The target is a glycosyltransferase family 2 protein from Rhodobacterales, or possibly one domain of it, and the binder was a helical miniprotein of 92 residues.

Target sequence: MRQPPLVSVIIPAHNAAGFLARAVHSVQAQSMTDWEALIIDDASEDDTRTLAAEFQAQDPRIRALSLTQNQGAGVARNTGIDAAQGRYIAFLDSDDSWLPDKLARQLALINETGAALCYGAFWRDRGARKRLVKPPARLDRAQLLRGNAIGCLTAMYDRAQLGRRYFPDMALRQDWALWLDILKETGFAVGVTDPVAIYHARAGSLSSNKWKALAANWRFYRDVERIGAPKATWLLGESSLRRVLRG

Starting binder: MDEILKEKLEEFKKTGSELAMSYILFRNVMNHDKDIDPEIVLEILRVFKEYIRNGKVKFKKAIITYLEDYLDYVENEEIREEIKEAIEELKK

The two are predicted to dock like this:
Amino acid sequence: MRQPPLVSVIIPAHNAAGFLARAVHSVQAQSMTDWEALIIDDASEDDTRTLAAEFQAQDPRIRALSLTQNQGAGVARNTGIDAAQGRYIAFLDSDDSWLPDKLARQLALINETGAALCYGAFWRDRGARKRLVKPPARLDRAQLLRGNAIGCLTAMYDRAQLGRRYFPDMALRQDWALWLDILKETGFAVGVTDPVAIYHARAGSLSSNKWKALAANWRFYRDVERIGAPKATWLLGESSLRRVLRG
Amino acid sequence: MDEILKEKLEEFKKTGSELAMSYILFRNVMNHDKDIDPEIVLEILRVFKEYIRNGKVKFKKAIITYLEDYLDYVENEEIREEIKEAIEELKK
């Protein structure tokens, strides 16, 4: 009987024929090789499913699963979590990529600290300009409530400590909700402060409507995290001030 | 140095696997800040251009993405020209 892989990499994909290969190749290029990758095709209309099937046919560590209807990244990720056999569950969106030592560095940090949730720094790449997104080396729930410092493309959790944990049924901020829920139990998460991943921003990314973002964060604090109105107001005010002071 | 790239190029020549081609391109982008022998890169690109001209490229979007990513990092004019020609051929 084959031993299960150490890490299960969950890759949701919807209409990702242009980007999926870059994401999967970044997993194939990891210095830590004891992984499986689960590509979850969320009812794509382009060549995504065919490309995922080709990866499965050529690399025995890769599995391709397809949903019959487009149900969003959260459902796709949860489908992958259900099928995962690895001790660690890691996440990679189909339009992002990992640096070659990501898994090795994060596993070393987990081994040193015993943390059940690990994250890392990453590059935000806009073509001509790169920006380092560097989270704190250690986070607790109070810190994470002030803003989601955990990039989903870097996140990895220990299924042996936590069991299977799922993204809640939400349109936005489902990753933030999951990390906050984990931190209620674990008290802390740890992060590699050197870059481990690349977020590939595209020209023409939708400009944020800051009133919509404020309203969405209010609903998140009040309805999802069930935080009282005074504290939610404080959190929104602090977050807004931090953005202004950054410039 | 790039024994992995040479091995994958031979695999591509034998099988015509577009995933082998896309992996080679991915590795070139990933290692853009290291000195890759320009002659190896040119050989790779010439082999890819011949495949593109002669074959039915199945995963055009993925290959174009890599070539465009690579073009952002390459300063060598001969290599840049080979990349641009490959992209133009794919878009036909």

The site centred on two target helices, one bearing Ala21, Arg22 and His25, the other Leu51, Glu54, Phe55 and Gln58. Around them lay the loop residues Ala17, Gly18 and Pro100, and a strand-and-loop stretch from Asp125 to Lys130. The binder met this surface mainly with its second and fourth helices.

All structures and outcomes here were computed, not measured. Each mutant was built on the running best and compared with it. Substituted residues always belong to the binder, and their contact partners to the target.

## Mutant 1: positions 23 and 50

The first mutant had phenylalanine in place of Tyr23, which lay against the target's His25 and shared a backbone hydrogen bond with it, and aspartate in place of Glu50, which had no lasting contact. The pair was predicted to impair binding.

Phe23 kept both interactions and Asp50 made none, while the binder's Met30 lost touch with Pro100. These contacts did not reveal which substitution was responsible. The starting design remained the running best.

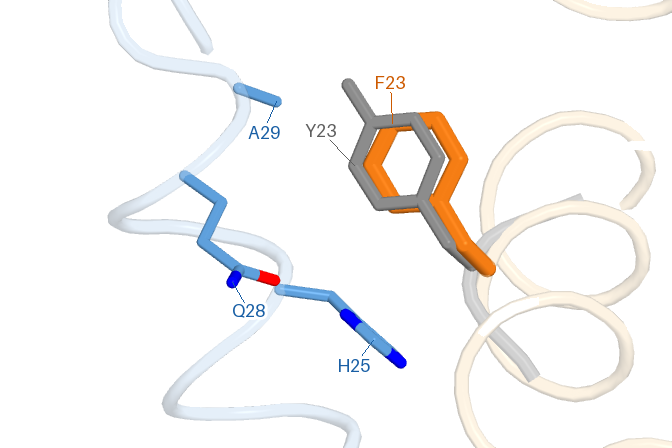
Phenylalanine (new, orange) in place of Tyr23 (old, gray), with the target's His25, Gln28 and Ala29 in blue. Dashes in these pictures mark polar contacts in a single prediction; the description keeps to bonds found in a majority of the models.

## Mutant 2: positions 19, 23 and 61

Valine went in place of Leu19, threonine in place of Tyr23 and methionine in place of Lys61. The old residues had rested, respectively, on the target's Glu54, Phe55 and Gln58, on His25, and on Ala17. Together the substitutions were computed to be strongly unfavorable.

No reliable bound arrangement emerged, and the mutant was dropped. Valine and threonine are short and β-branched, so they may have both reached less far and suited the second helix poorly.

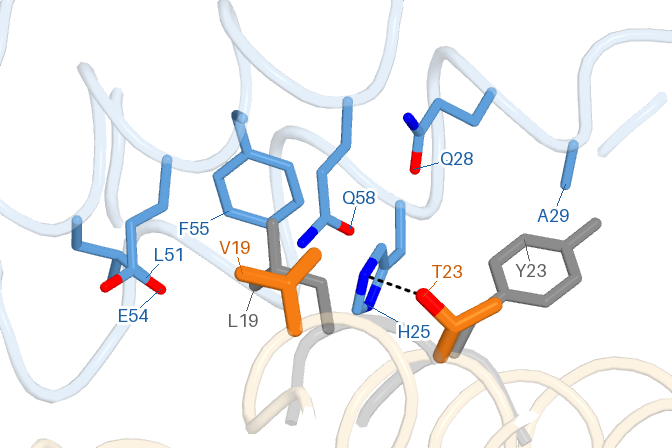
Valine in place of Leu19 and threonine in place of Tyr23, with target residues including His25, Glu54, Phe55 and Gln58.

## Mutant 3: positions 17, 23 and 30

This mutant carried asparagine in place of Ser17, a hydrogen-bond partner of the target's Gln58; phenylalanine in place of Tyr23, beside His25; and glutamine in place of Met30, which touched Pro100. It was predicted to improve binding and became the running best.

Each new residue preserved its predecessor's contacts. In addition, the binder's Ser22 settled against His25 and its Tyr73 against Ala128, suggesting a snugger fit. Phe23 had now appeared in both a loss and a gain, so it could not take the credit alone.

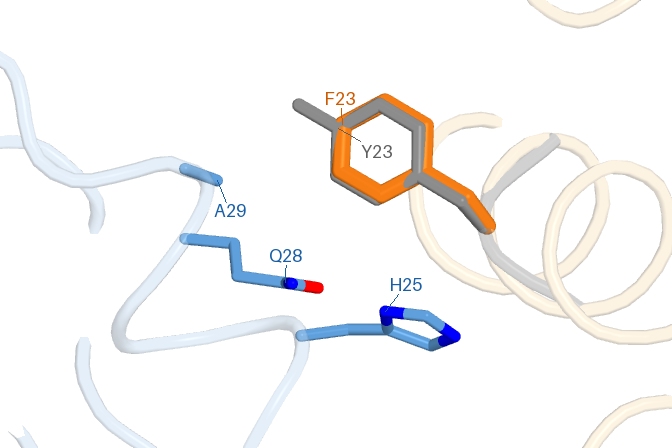
Phenylalanine in place of Tyr23, beside the target's His25, Gln28 and Ala29.

## Mutant 4: positions 61 and 65

Next came leucine in place of Lys61, which leaned on the target's Ala17, and tyrosine in place of Thr65, which hydrogen-bonded to the backbone of Gly18. The result was computed to be unfavorable, and neither was kept.

Leu61 touched Ala17 and Gly18, while Tyr65 spread across Gly18, Phe19 and Arg22 and hydrogen-bonded to the arginine. But the bond to Gly18 went, the binder's Tyr73 lost its contacts with Gly127 and Ala128, and its Ser22 eased off His25. The added bulk may have levered the binder away elsewhere.

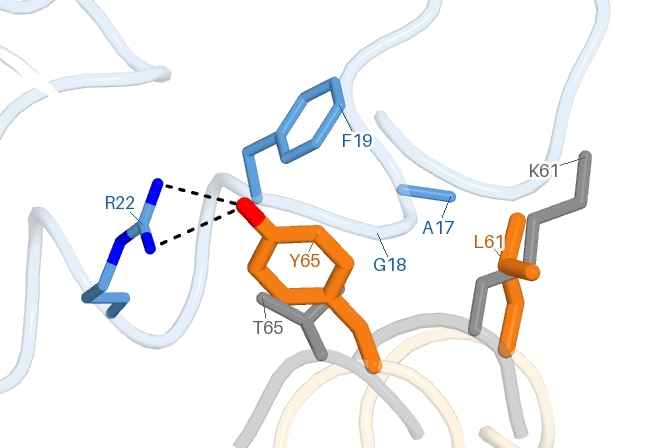
Tyrosine in place of Thr65 and leucine in place of Lys61, with the target's Ala17, Gly18, Phe19 and Arg22.

## Mutant 5: positions 23, 30 and 34

Here serine stood in place of Phe23, asparagine in place of Gln30 and glutamate in place of Lys34. The first two had touched the target's His25 and Pro100, respectively; the lysine had no steady partner. Binding was predicted to be greatly impaired, so the running best stood.

Ser23 retained the backbone hydrogen bond but no longer covered His25, Asn30 fell short of Pro100, and Glu34 found no partner. The binder's Phe26 also lost Arg22. Shorter side chains probably left this face underpacked.

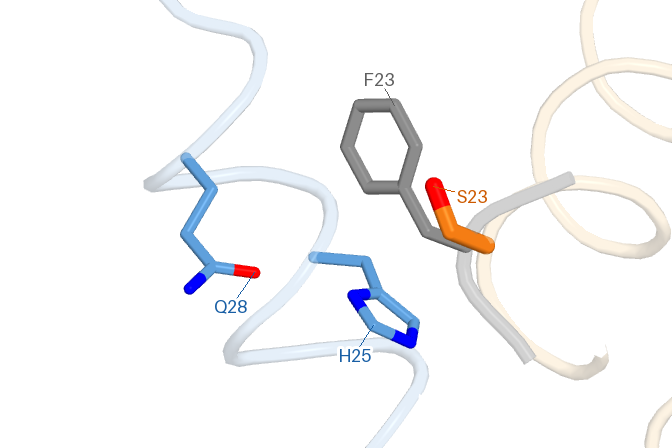
Serine in place of Phe23, near the target's His25 and Gln28.

## Mutant 6: positions 59, 69 and 73

Valine was put in place of Phe59, asparagine in place of Asp69 and arginine in place of Tyr73. Phe59 had covered the target's Thr50 and Leu51, Asp69 had formed a salt bridge with Arg22, and Tyr73 had hydrogen-bonded to Asp125 and Gly127 while lying against Gly127 and Ala128. The combination was computed to be highly unfavorable and was discarded.

Val59 only grazed Leu51, and neutral Asn69 scarcely met Arg22. Arg73 formed a salt bridge with Asp125, which apparently could not offset the lost packing and the original charge pair.

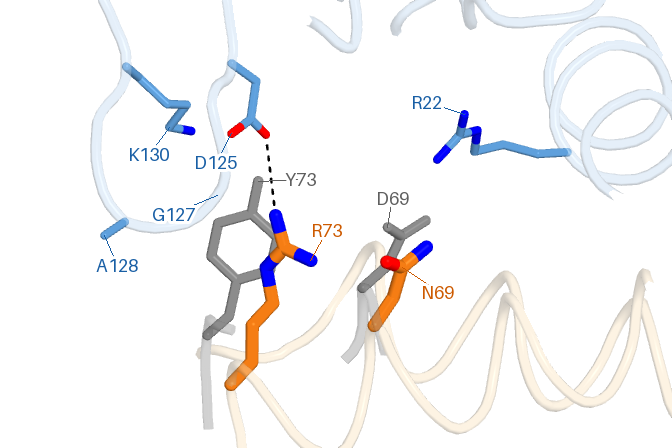
Arginine in place of Tyr73 and asparagine in place of Asp69, with target residues including Arg22 and Asp125.

## Mutant 7: positions 11 and 66

This pair was arginine in place of Glu11, which had no stable target contact, and leucine in place of Tyr66, which lay across the target's Ala21, Arg22 and His25 and hydrogen-bonded to the backbone of the first two. The prediction was improved binding, and both were carried forward.

Arg11 gained no partner and Leu66 touched only Arg22, while the binder's Lys61 and Tyr73 shed some packing. The contacts did not explain the gain, though they showed that the tyrosine's hydrogen bonds were dispensable in this setting.

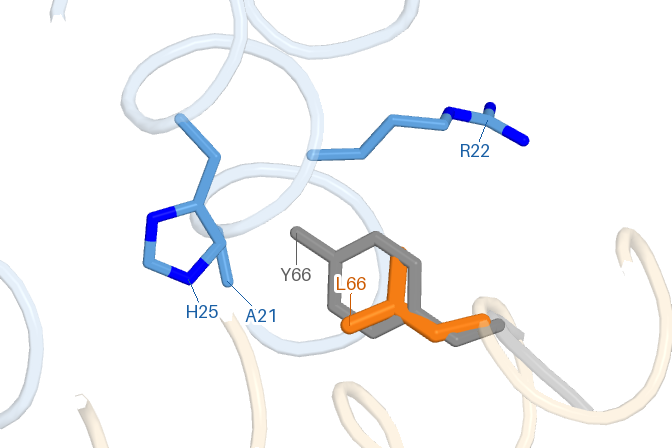
Leucine in place of Tyr66, with the target's Ala21, Arg22 and His25.

## Mutant 8: positions 27 and 62

Lysine went in place of Arg27, which brushed the target's Ala29, and valine in place of Ala62, which lightly touched Ala17, Gly18, Ala21 and Leu51. This was computed to be unfavorable, leaving the running best unchanged.

Lys27 had no steady contact, while Val62 pressed against Ala17 and Leu51. The binder's Leu19 and Thr65 gained packing, but its Leu66 lost Arg22 and its Tyr73 lost Lys130. Valine may have shifted the fourth helix in this confined spot.

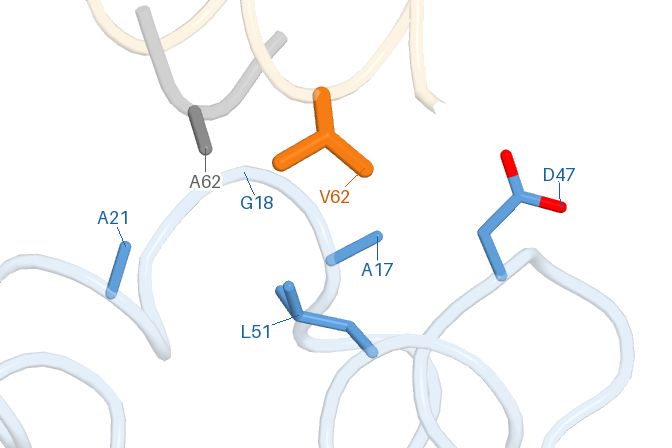
Valine in place of Ala62, with target residues including Ala17, Ala21 and Leu51.

## Mutant 9: positions 20 and 55

The substitutions were isoleucine in place of Ala20, in the second helix, and threonine in place of Gly55, in a loop. Neither old residue held on to the target. Together they were predicted to improve binding, giving a new running best.

Neither new residue made a lasting contact either. The binder's Lys61 regained Ala17, while its Ser22 and Phe23 lost packing on His25 and Ala29, respectively. An effect on the binder's own fold was plausible but unproven.

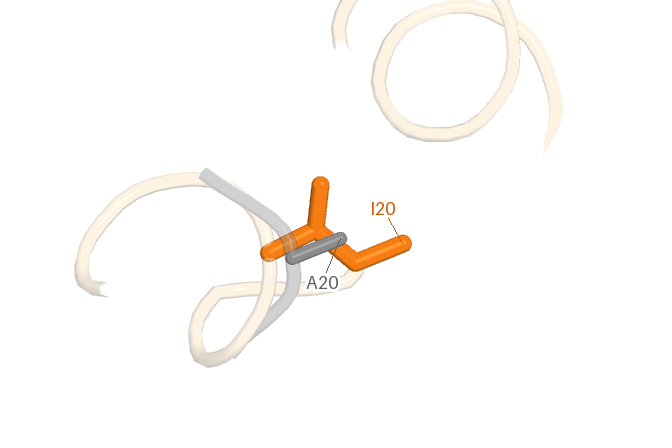
Isoleucine in place of Ala20, with no target residue close enough to draw.

## Mutant 10: positions 27, 66 and 73

This mutant had tryptophan in place of Arg27, tyrosine in place of Leu66 and arginine in place of Tyr73. Arg27 had skimmed the target's Ala29, Leu66 had rested on Arg22, and Tyr73 had hydrogen-bonded to Asp125 and touched Lys130. Predicted binding was impaired, and the set was rejected.

Trp27 found no steady partner. Tyr66 contacted Ala21 and Arg22, and Arg73 paired with Asp125 and bonded to Gly127 but left Lys130. Additional polar contacts may not have repaid the cost of shedding water.

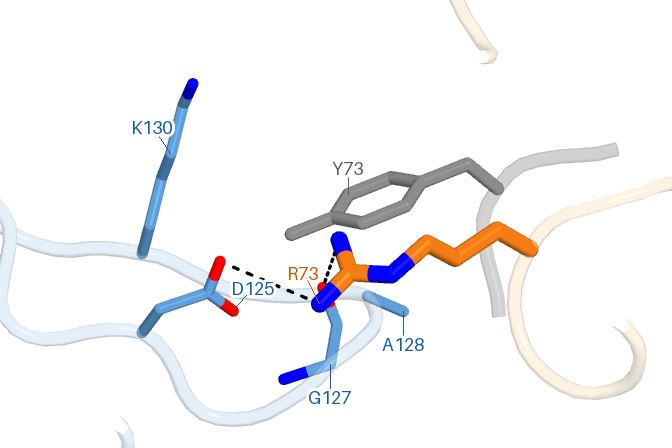
Arginine in place of Tyr73, with the target's Asp125, Gly127, Ala128 and Lys130.

## Mutant 11: positions 62 and 72

Proline was tried in place of Ala62, whose backbone now hydrogen-bonded to that of the target's Ala17, along with leucine in place of Asp72, which just reached Gly127. The pair was computed to be roughly neutral and was not adopted.

Pro62, lacking an amide hydrogen, gave up the bond and touched Leu51. Leu72 settled on Gly127, and the binder's Ser22 and Arg27 gained packing. Gains and losses perhaps cancelled.

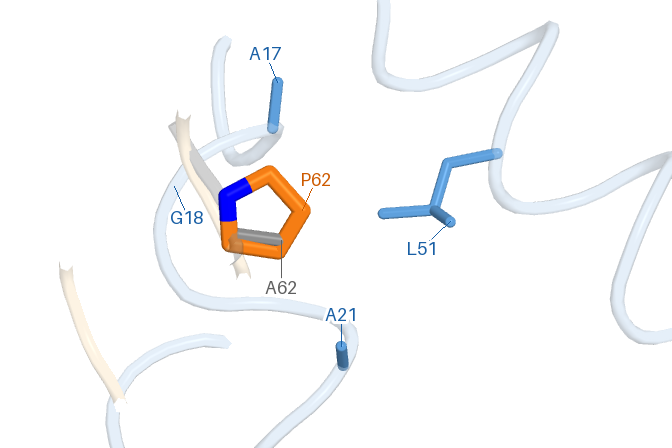
Proline in place of Ala62, with the target's Ala17, Gly18, Ala21 and Leu51.

## Mutant 12: positions 23, 26 and 62

Isoleucine went in place of Phe23, glutamine in place of Phe26 and glycine in place of Ala62. Both rings had flanked the target's His25, with Phe26 also touching Arg22 and Ser26, and Ala62 had bonded to Ala17. The trio was predicted to impair binding severely and was set aside.

The binder could not be placed with confidence. Removing both rings probably dismantled the central packing, though glycine may also have loosened the fourth helix.

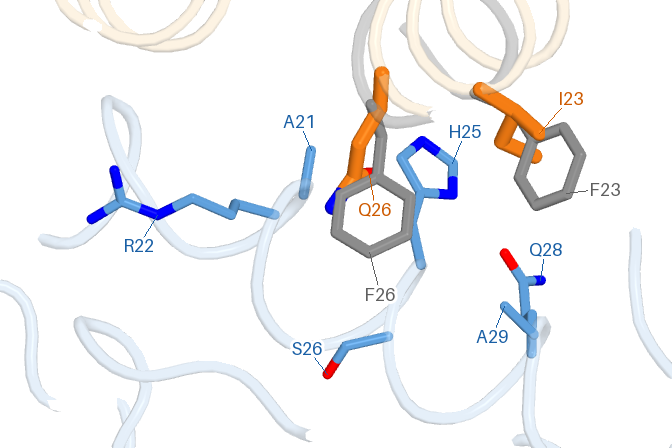
Glutamine in place of Phe26 and isoleucine in place of Phe23, overlaid on the earlier design's pose near the target's Arg22, His25 and Ser26.

## Mutant 13: positions 19 and 69

Lysine stood in place of Leu19, which sat against the target's Glu54, Phe55 and Gln58, and glutamate in place of Asp69, the salt-bridge partner of Arg22. These were computed to be very unfavorable, and the running best stayed.

Again the docking was uncertain. A charge beside Phe55 may have been costly despite nearby Glu54, or the longer acid may have fitted Arg22 poorly.

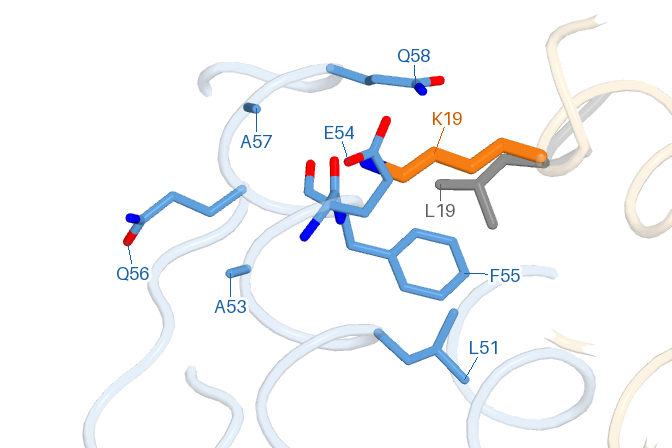
Lysine in place of Leu19, overlaid on the earlier design's pose near the target's Glu54, Phe55 and Gln58.

## Mutant 14: positions 22 and 73

Aspartate was put in place of Ser22, which hydrogen-bonded to the target's His25, and histidine in place of Tyr73, which engaged Asp125 and Lys130. A large impairment of binding was predicted, so neither was retained.

No dependable complex was obtained. Aspartate may have buried a charge at the crowded centre, and histidine may have been too short to reach Asp125.

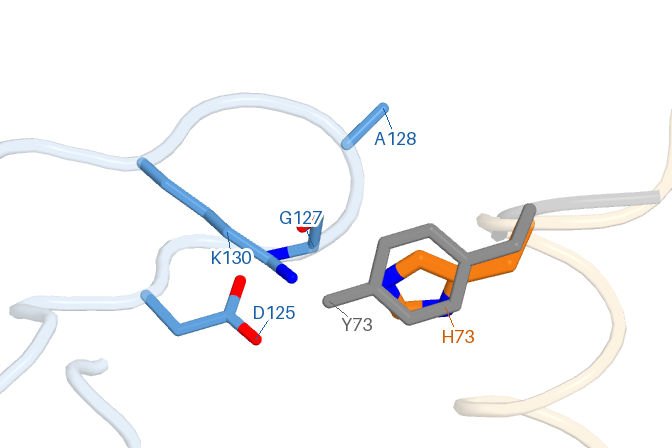
Histidine in place of Tyr73, overlaid on the earlier design's pose near the target's Asp125 and Lys130.

## Mutant 15: positions 17, 19 and 62

This mutant had histidine in place of both Asn17 and Leu19, and glycine in place of Ala62. Asn17 had bonded to the target's Gln58, Leu19 had covered Glu54, Phe55 and Gln58, and Ala62 had bonded to Ala17. The changes were computed to be unfavorable and were not kept.

His17 and Gly62 made only glancing contacts. His19 hydrogen-bonded to Gln58 but left Glu54 and Phe55. The binder's Lys58 gained a salt bridge with Glu54, seemingly too little to compensate.

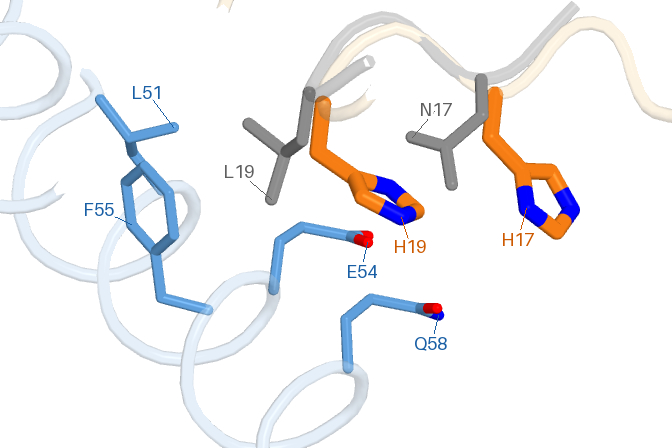
Histidine in place of Leu19 and Asn17, with the target's Leu51, Glu54, Phe55 and Gln58.

## What the predictions favored

The overall best was mutant 9, which combined Arg11, Asn17, Ile20, Phe23, Gln30, Thr55 and Leu66. It had a confidently modelled interface and was predicted to bind far better than the starting design.

Final binder: MDEILKEKLERFKKTGNELIMSFILFRNVQNHDKDIDPEIVLEILRVFKEYIRNTKVKFKKAIITLLEDYLDYVENEEIREEIKEAIEELKK

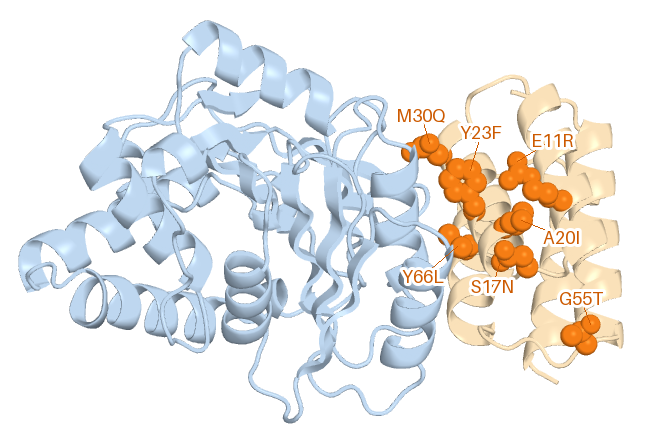
The final complex, with the target pale blue, the binder pale orange and the side chains that differ from the start as orange spheres.

Because substitutions always came in groups, the preferences for single positions are inferences. At the centre, the predictions favored aromatic rings at binder positions 23 and 26 and a small serine at 22, all meeting the target's His25. On the neighbouring target helix, they favored leucine at 19 against Phe55, phenylalanine at 59 against Leu51, and a small hydrogen-bonding residue at 17 for Gln58. Position 30 suited a side chain long enough to reach Pro100.

Along the binder's fourth helix, they favored compact residues at 62 and 65 near the target's Ala17 and Gly18, leucine at 66 and aspartate at 69 for Arg22, and tyrosine at 73 for Asp125 and Lys130. They argued against shrinking the nonpolar anchors, putting charges at 19 or 22, and adding bulk simply to make more contacts.